User: The target is an SCP2 sterol-binding domain-containing protein from Actinomycetota. How does this 77-residue minibinder sit on it?

Target sequence: MDLQYIKHYIAALPAMAQPHQEKIRGRDGTIKLAVGEAGTYMVTLRDGVVATEEGDGSADVTVRMSPQDFTKLTNGTLNVLAAAALGRIRFEGDMSLLIQLRAAFEG

Starting design: NLIDSFYSLSAKEAIELLREALERAENDIEAAIYAQAIFKSYPETGDKEFIEFLAEFFKEKGQEEAYEFYKELLERQ

This is the structural model for those sequences.
Amino acid sequence: MDLQYIKHYIAALPAMAQPHQEKIRGRDGTIKLAVGEAGTYMVTLRDGVVATEEGDGSADVTVRMSPQDFTKLTNGTLNVLAAAALGRIRFEGDMSLLIQLRAAFEG
Amino acid sequence: NLIDSFYSLSAKEAIELLREALERAENDIEAAIYAQAIFKSYPETGDKEFIEFLAEFFKEKGQEEAYEFYKELLERQ
Repeated sequence: MDLQYIKHYIAALPAMAQPHQEKIRGRDGTIKLAVGEAGTYMVTLRDGVVATEEGDGSADVTVRMSPQDFTKLTNGTLNVLAAAALGRIRFEGDMSLLIQLRAAFEG
Repeated sequence: NLIDSFYSLSAKEAIELLREALERAENDIEAAIYAQAIFKSYPETGDKEFIEFLAEFFKEKGQEEAYEFYKELLERQ
């Protein structure tokens, strides 16, 4: 059940990013979301358009977290600083894409 | 890259860098990226004073889970 929520949320990322297309435009890249038992997802940014699919491939940046922490992140109850400090969320690669995506979805 | 240079930091230098990074961060993701980089340097130092600083830091932030984690590390010595 929690796993289906996570799949649904990730599948909705393209729509959630659409209002922010101008902020994303010109910043192409691939983000790998490894969400434990919920699976691994590839998020592609191309010309301001966000696409997602299940998969485990090469990425510019990788974010790893548990399904529980991902759910907390999506509903605003996760303290990302504390989670990173505990090693529960891990970032590798070109983190600038994450900062831009965060800004697009925070607005 | 930036993370590789953190291995040369003393615990005191890392604490000051963490404070500066948190003050400059524009959002919580940027802050977490800095925190992760600094914290990846610390398990190898094993400094009890630094662990105590982290416990107090998270207590003041109201972050119960992080506070309890570092508090338990202190109790194990």

Model: Binder helix 3 lays I29, A32 and I33 on a hydrophobic target patch formed by V80, F91, M95 and L98. Its Q36 hydrogen-bonds to the backbone of F91, and D28 forms a salt bridge with R102. Helices 4 and 5 cover target L81, A82, A85 and L86. Here, residues numbered 79 and above are always the target's, and mutations are always in the binder. Every structure and binding outcome is computed, with nothing measured.

User: What happens with F39Y and Q63Y?

Model: This mutant is expected to reduce affinity. In the starting design, F39 rests on target A85, while loop residue Q63 touches A82 and hydrogen-bonds to N79. The mutant has no reliable pose, so its contacts are unknown, though a bulky tyrosine may struggle to reproduce that bond.

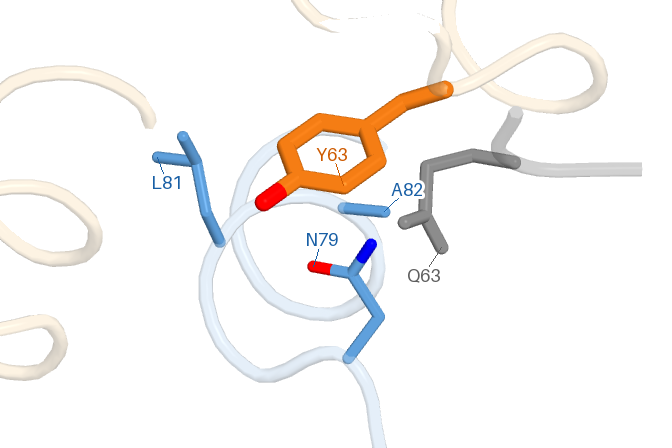
Q63Y near target N79, L81 and A82, with the old side chain gray, the new one orange and target residues blue. Here and below, any dashes link polar atoms that lie close in one sampled model; the description keeps to bonds found in a majority of the models.

User: And N27D with F69V?

Model: Affinity is again expected to fall below the start's. Loop residue N27 lies against target R102, and F69 in helix 5 against L86. Aspartate might seem suited to an arginine, but the mutant finds no convincing placement, and the two mutations cannot be separated.

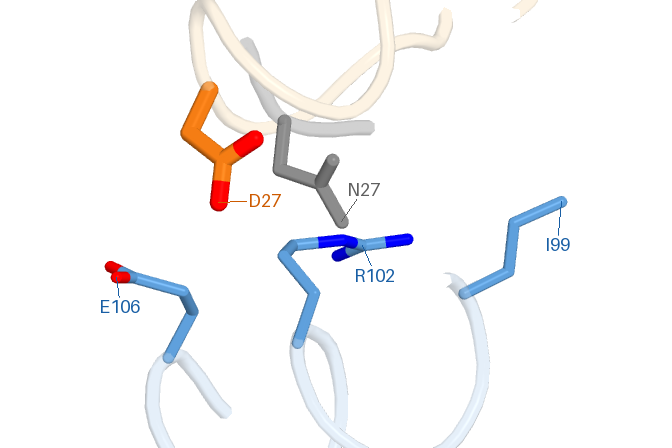
N27D beside target I99, R102 and E106.

User: What about A32S, F58V and E65V?

Model: Together they are expected to reduce affinity. A32 nestles against target V80 and F91, F58 covers A82 and A85, and E65 pairs with R88. The new pose is uncertain, but added polarity, a smaller hydrophobic side chain and a removed charge could each cost something.

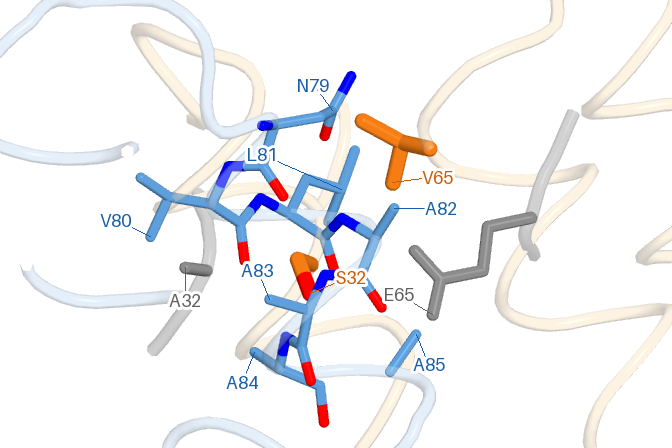
A32S and E65V near target residues N79 through A85, with the mutant laid onto the earlier pose.

User: Suppose E65V comes with A32D.

Model: Reduced affinity is expected, with no dependable pose. Aspartate would put a charge against target V80 and F91, where burial is probably costly, while valine cannot keep the salt bridge to R88.

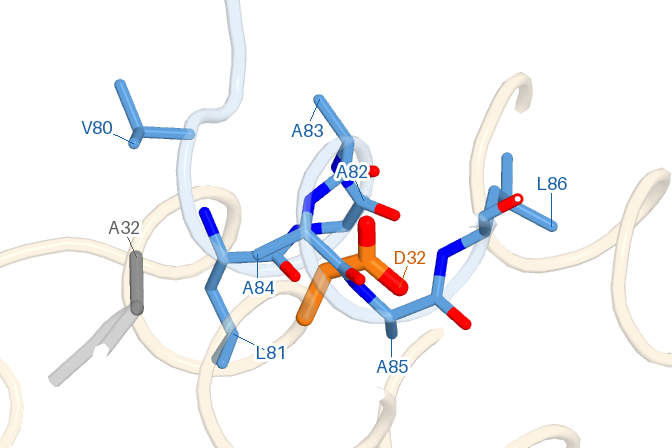
A32D near target residues V80 through L86, with the mutant laid onto the earlier pose.

User: How do I29V and F39R fare?

Model: They are expected to enhance affinity, making this the best design so far. The shorter V29 leaves target V80 but keeps L98 and R102. R39 still touches A85, adds a hydrogen bond to its backbone and reaches L86, which may explain the gain. Elsewhere, A31 meets L81 and A35 meets A85, while some contacts from F57, F58 and Q63 disappear.

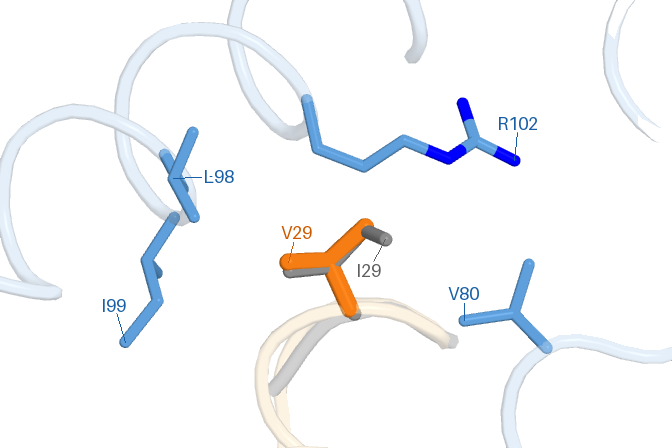
I29V among target V80, L98, I99 and R102.

User: On that design, what do I33Y, F58I and L73Y do?

Model: The expected effect is reduced affinity. I33 spans target F91, M95 and I99, whereas tyrosine retains only M95, suggesting a poorer fit to this patch. I58 stays on L81, and Y73 makes firmer contact with L86, evidently without compensating.

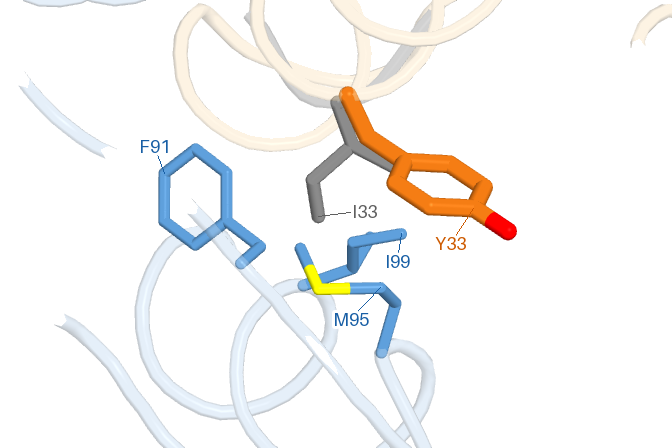
I33Y beside target F91, M95 and I99.

User: What about F6L and Y70M?

Model: Affinity is expected to stay about the same, so neither is kept. Position 6 in helix 1 has no lasting target contact either way. In the best design so far, Y70 touches target A82 and hydrogen-bonds to N79. Methionine keeps only the A82 contact, suggesting the bond is dispensable.

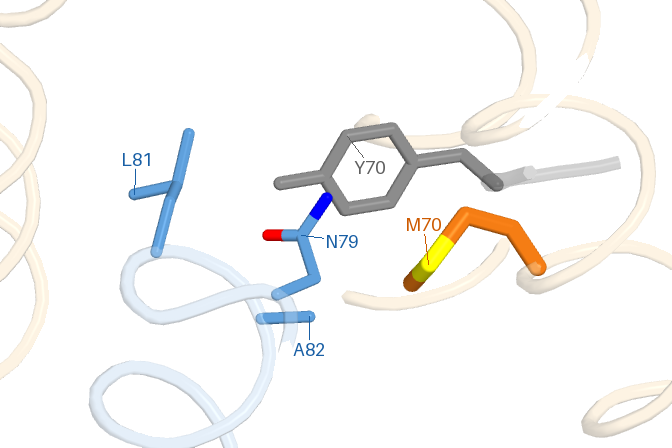
Y70M near target N79, L81 and A82.

User: And A32M with F69Y?

Model: A large reduction in affinity is expected, and no credible pose emerges. Methionine may be too long for the space A32 occupies against target V80 and F91. F69, by now lying on N79 and A82, also changes, so the cause is not isolated.

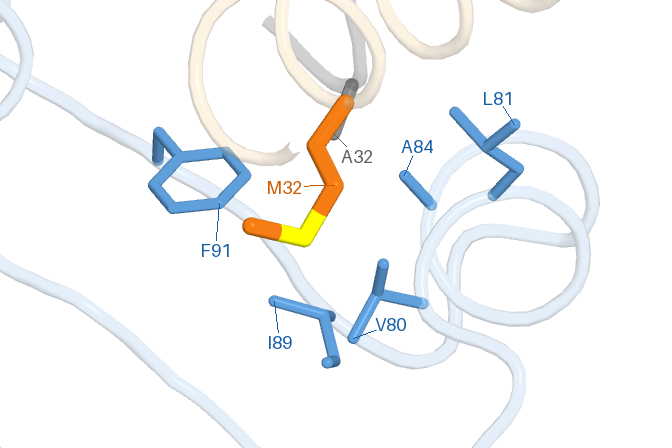
A32M among target V80, L81, A84, I89 and F91.

User: What comes of A32L, A35M, K40W and Y70Q?

Model: These are expected to reduce affinity sharply. A32 and A35 sit close to the target, at V80 and F91 and at A85 respectively, so enlarging them could hold helix 3 away. K40 only grazes F91, and Y70 bonds to N79. Without a reliable pose, crowding remains an inference.

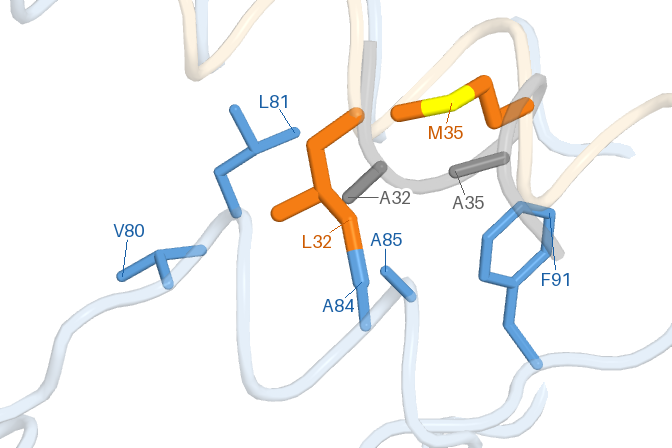
A32L and A35M near target V80, L81, A84, A85 and F91.

User: How about E30W and F69I?

Model: Expected affinity drops steeply. E30 in helix 3 lies against target I99, and F69 against N79 and A82. Both replacements are hydrophobic, yet the mutant cannot be placed with confidence, and the old contacts do not reveal why.

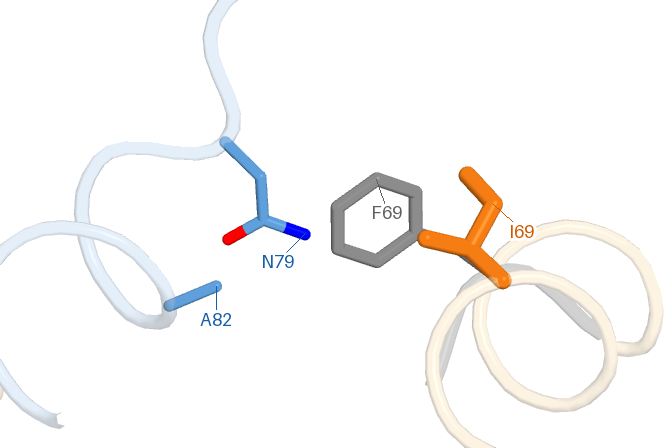
F69I near target N79 and A82, with the mutant laid onto the earlier pose.

User: What if F69E is paired with K59R?

Model: This pair is expected to enhance affinity and gives the new best design so far. Position 59 in helix 4 makes no steady target contact before or after. E69 gives up the ring's packing and only brushes target N79. An acid may suit the neighborhood of R88, but the contacts do not clearly explain the gain.

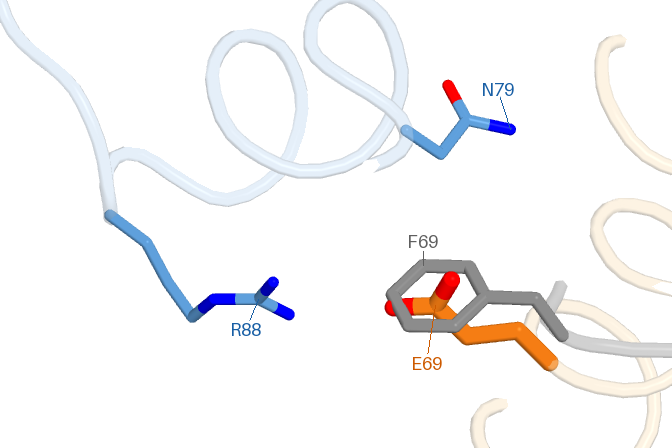
F69E near target N79 and R88, with the old binder laid onto the new pose.

User: From there, what do Q36I and F58Y do?

Model: They are expected to reduce affinity greatly, leaving no trustworthy pose. Q36 lies along the target strand at R90 and F91, bonding to the F91 backbone, which an isoleucine side chain cannot do. F58Y also adds a hydroxyl to a ring that rests on hydrophobic L81.

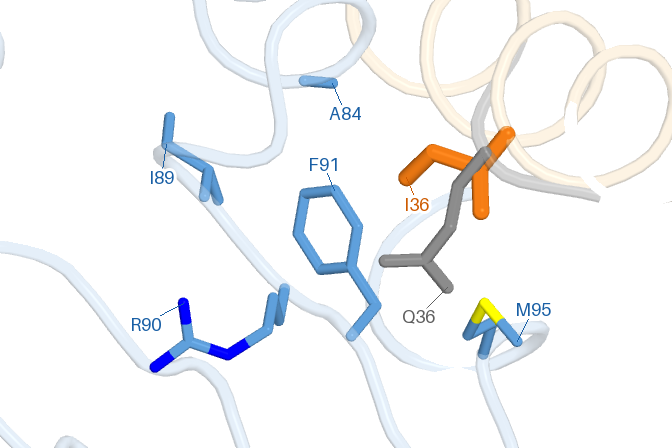
Q36I near target A84, I89, R90, F91 and M95.

User: And E30M, A32Y, I33N and Q36V?

Model: Here too, much lower affinity is expected, with the pose unresolved. All four alter the helix 3 face that meets target V80, F91, M95 and I99. Plausibly, tyrosine crowds the alanine's site, asparagine weakens hydrophobic packing and valine forfeits the backbone bond.

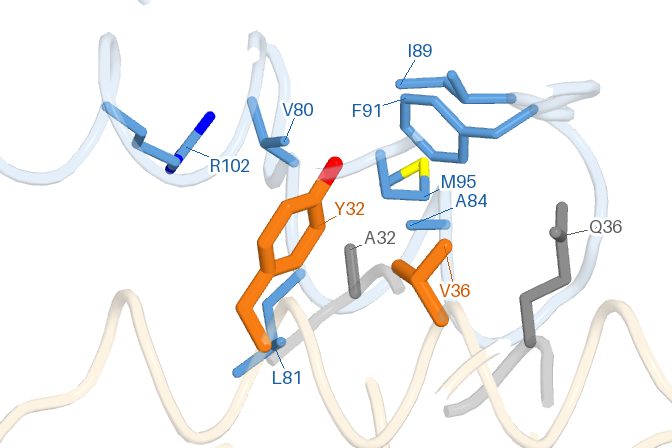
A32Y and Q36V among target V80, L81, A84, I89, F91, M95 and R102.

User: What about E30Q, I38F, I51L and Y70M?

Model: The set is expected to enhance affinity and becomes the best design so far. Q30 stays on target I99, position 38 remains without steady contact, and L51 loosens its hold on L86. M70 trades tyrosine's hydrogen bonds to N79 and the A82 backbone for packing on L86. V29 gains I99 and F50 gains A85, although D28 now lies near the like-charged E106. Y70M made no clear difference alongside F6L, so it cannot simply take the credit.

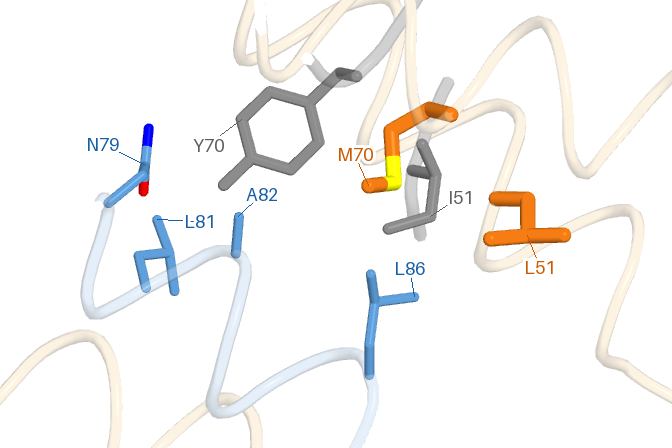
Y70M and I51L near target N79, L81, A82 and L86.

User: Building on that, what happens with Q36Y, R39N, Q63H and A66W?

Model: Affinity is expected to fall a long way. Y36 still lies on target R90 and F91 but loses the backbone bond, and H63 loses glutamine's bond to N79. A salt bridge between E69 and R88 also goes. N39 bonds to the A85 backbone and W66 leans on N79, apparently too little to offset those polar losses.

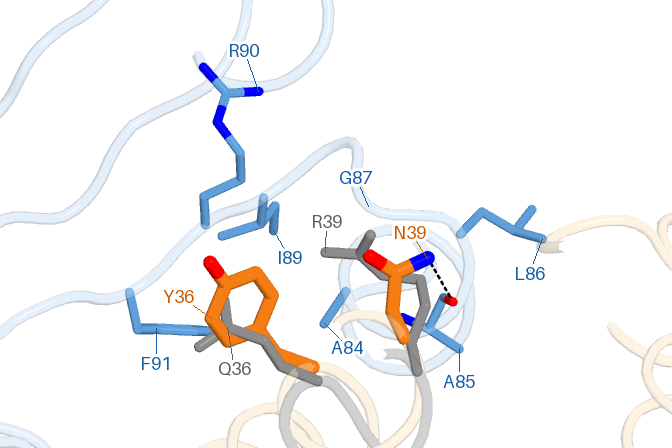
Q36Y and R39N near target A84, A85, L86, G87, I89, R90 and F91.

User: And L54A with F58L?

Model: These helix 4 mutations are expected to reduce affinity substantially. A54 scarcely reaches target A85, which leucine covered, while L58 keeps L81 and A82. Both L22 and A31 lose L81, so the smaller side chains may loosen the fit around that target helix.

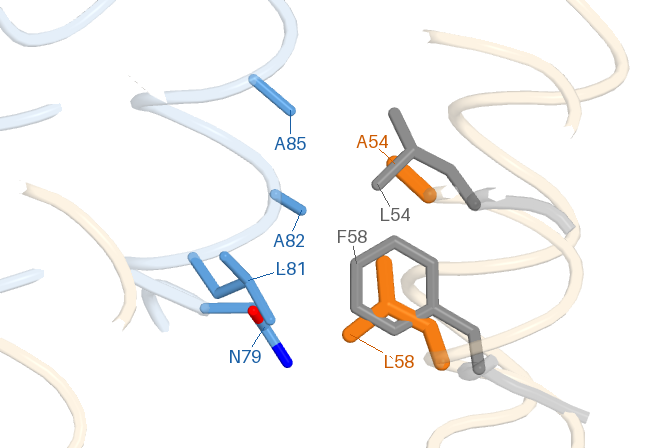
F58L and L54A near target N79, L81, A82 and A85.

User: What do L22W and N27V give?

Model: A large loss of affinity is expected. W22 in helix 2 touches target L81, as leucine does. V27 keeps R102 and adds A103, but lacks the hydrogen bond that N27 now makes to the I99 backbone. That loss, or tryptophan's bulk, may outweigh relief of the repulsion between D28 and E106.

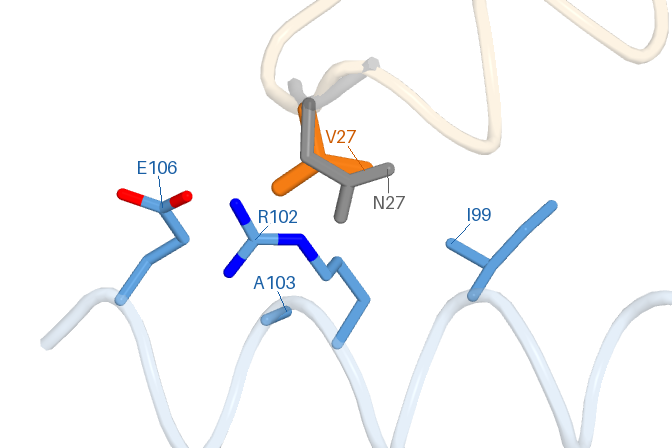
N27V beside target I99, R102, A103 and E106.

User: How do I33Q, K40M, L51I and F57E fare?

Model: They are expected to reduce affinity markedly. Q33 keeps only target M95, losing F91 and I99 as tyrosine did. E57 gives up the ring's contact with L81, and positions 40 and 51 lose faint contacts with F91 and L86. Lost hydrophobic packing is the likely cost.

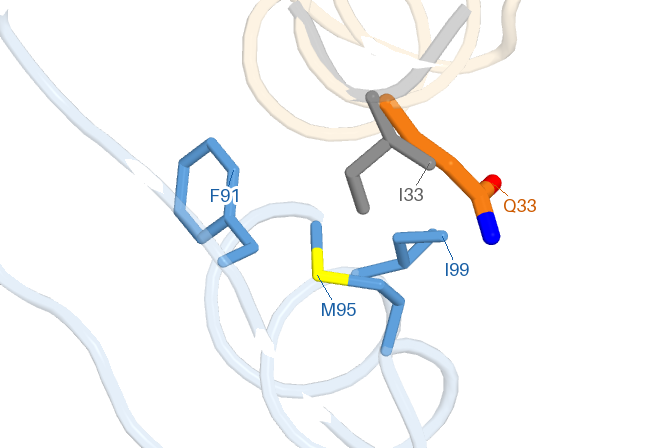
I33Q beside target F91, M95 and I99.

User: What about F50L, K61H and L73A?

Model: Enhanced affinity is expected, and all three are kept. L50 stays on target A85, position 61 has no steady contact either way, and A73 mostly withdraws from L86. Meanwhile R39 settles on A85, L51 on L86 and L54 on L81, so trimming bulk may let neighbors fit more closely.

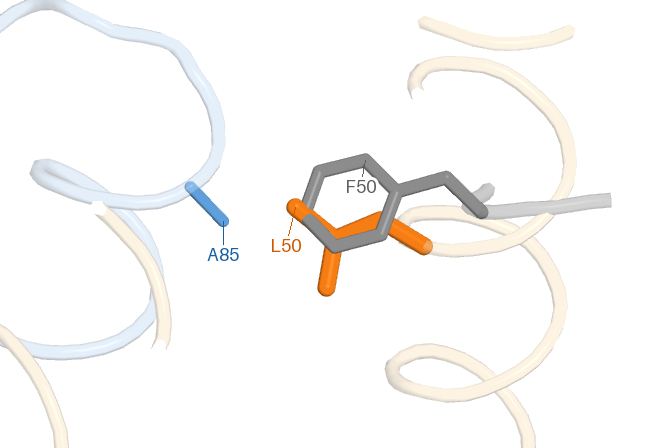
F50L beside target A85.

User: Which design is best overall?

Model: That last mutant, which has a confidently modelled interface and is expected to bind far better than the start. It carries I29V, E30Q, I38F, F39R, F50L, I51L, K59R, K61H, F69E, Y70M and L73A.

Final design: NLIDSFYSLSAKEAIELLREALERAENDVQAAIYAQAFRKSYPETGDKELLEFLAEFFREHGQEEAYEEMKEALERQ

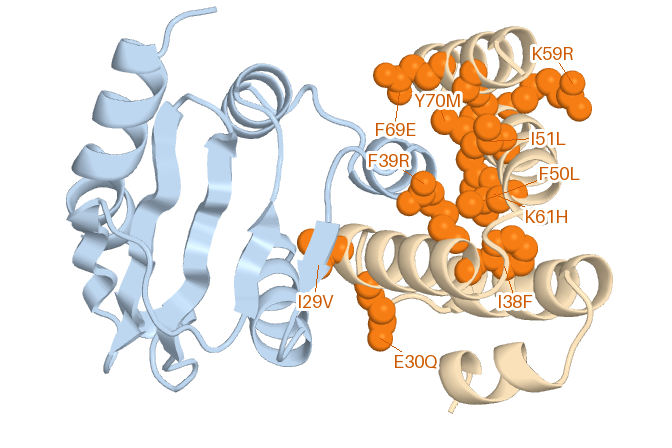
The final complex, with the target pale blue, the binder pale orange and side chains that differ from the start as orange spheres.

User: So what does this target want from a binder?

Model: The predictions favor compact hydrophobic side chains on helix 3: A32 against target V80 and F91, I33 across F91, M95 and I99, and V29 on L98 and I99. Around the target helix running from L81 to L86, they favor small A31 and A35, surrounded by the larger L22, L50, L51, L54, F57, F58 and M70.

The favored polar contacts include hydrogen bonds to the target backbone, from N27 to I99, Q36 to F91 and R39 to A85. Q63 bonds to N79, while D28 and E69 pair with target R102 and R88.

The predictions argue against bulk or polarity at 32, aromatic or polar replacements at 33, replacing F58, shrinking L54, and giving up the hydrogen bonds at 27, 36 and 63. Because every mutant combines mutations, these preferences are inferred from patterns, and the firmest are at positions where several replacements fare poorly, such as 32, 33, 36 and 58.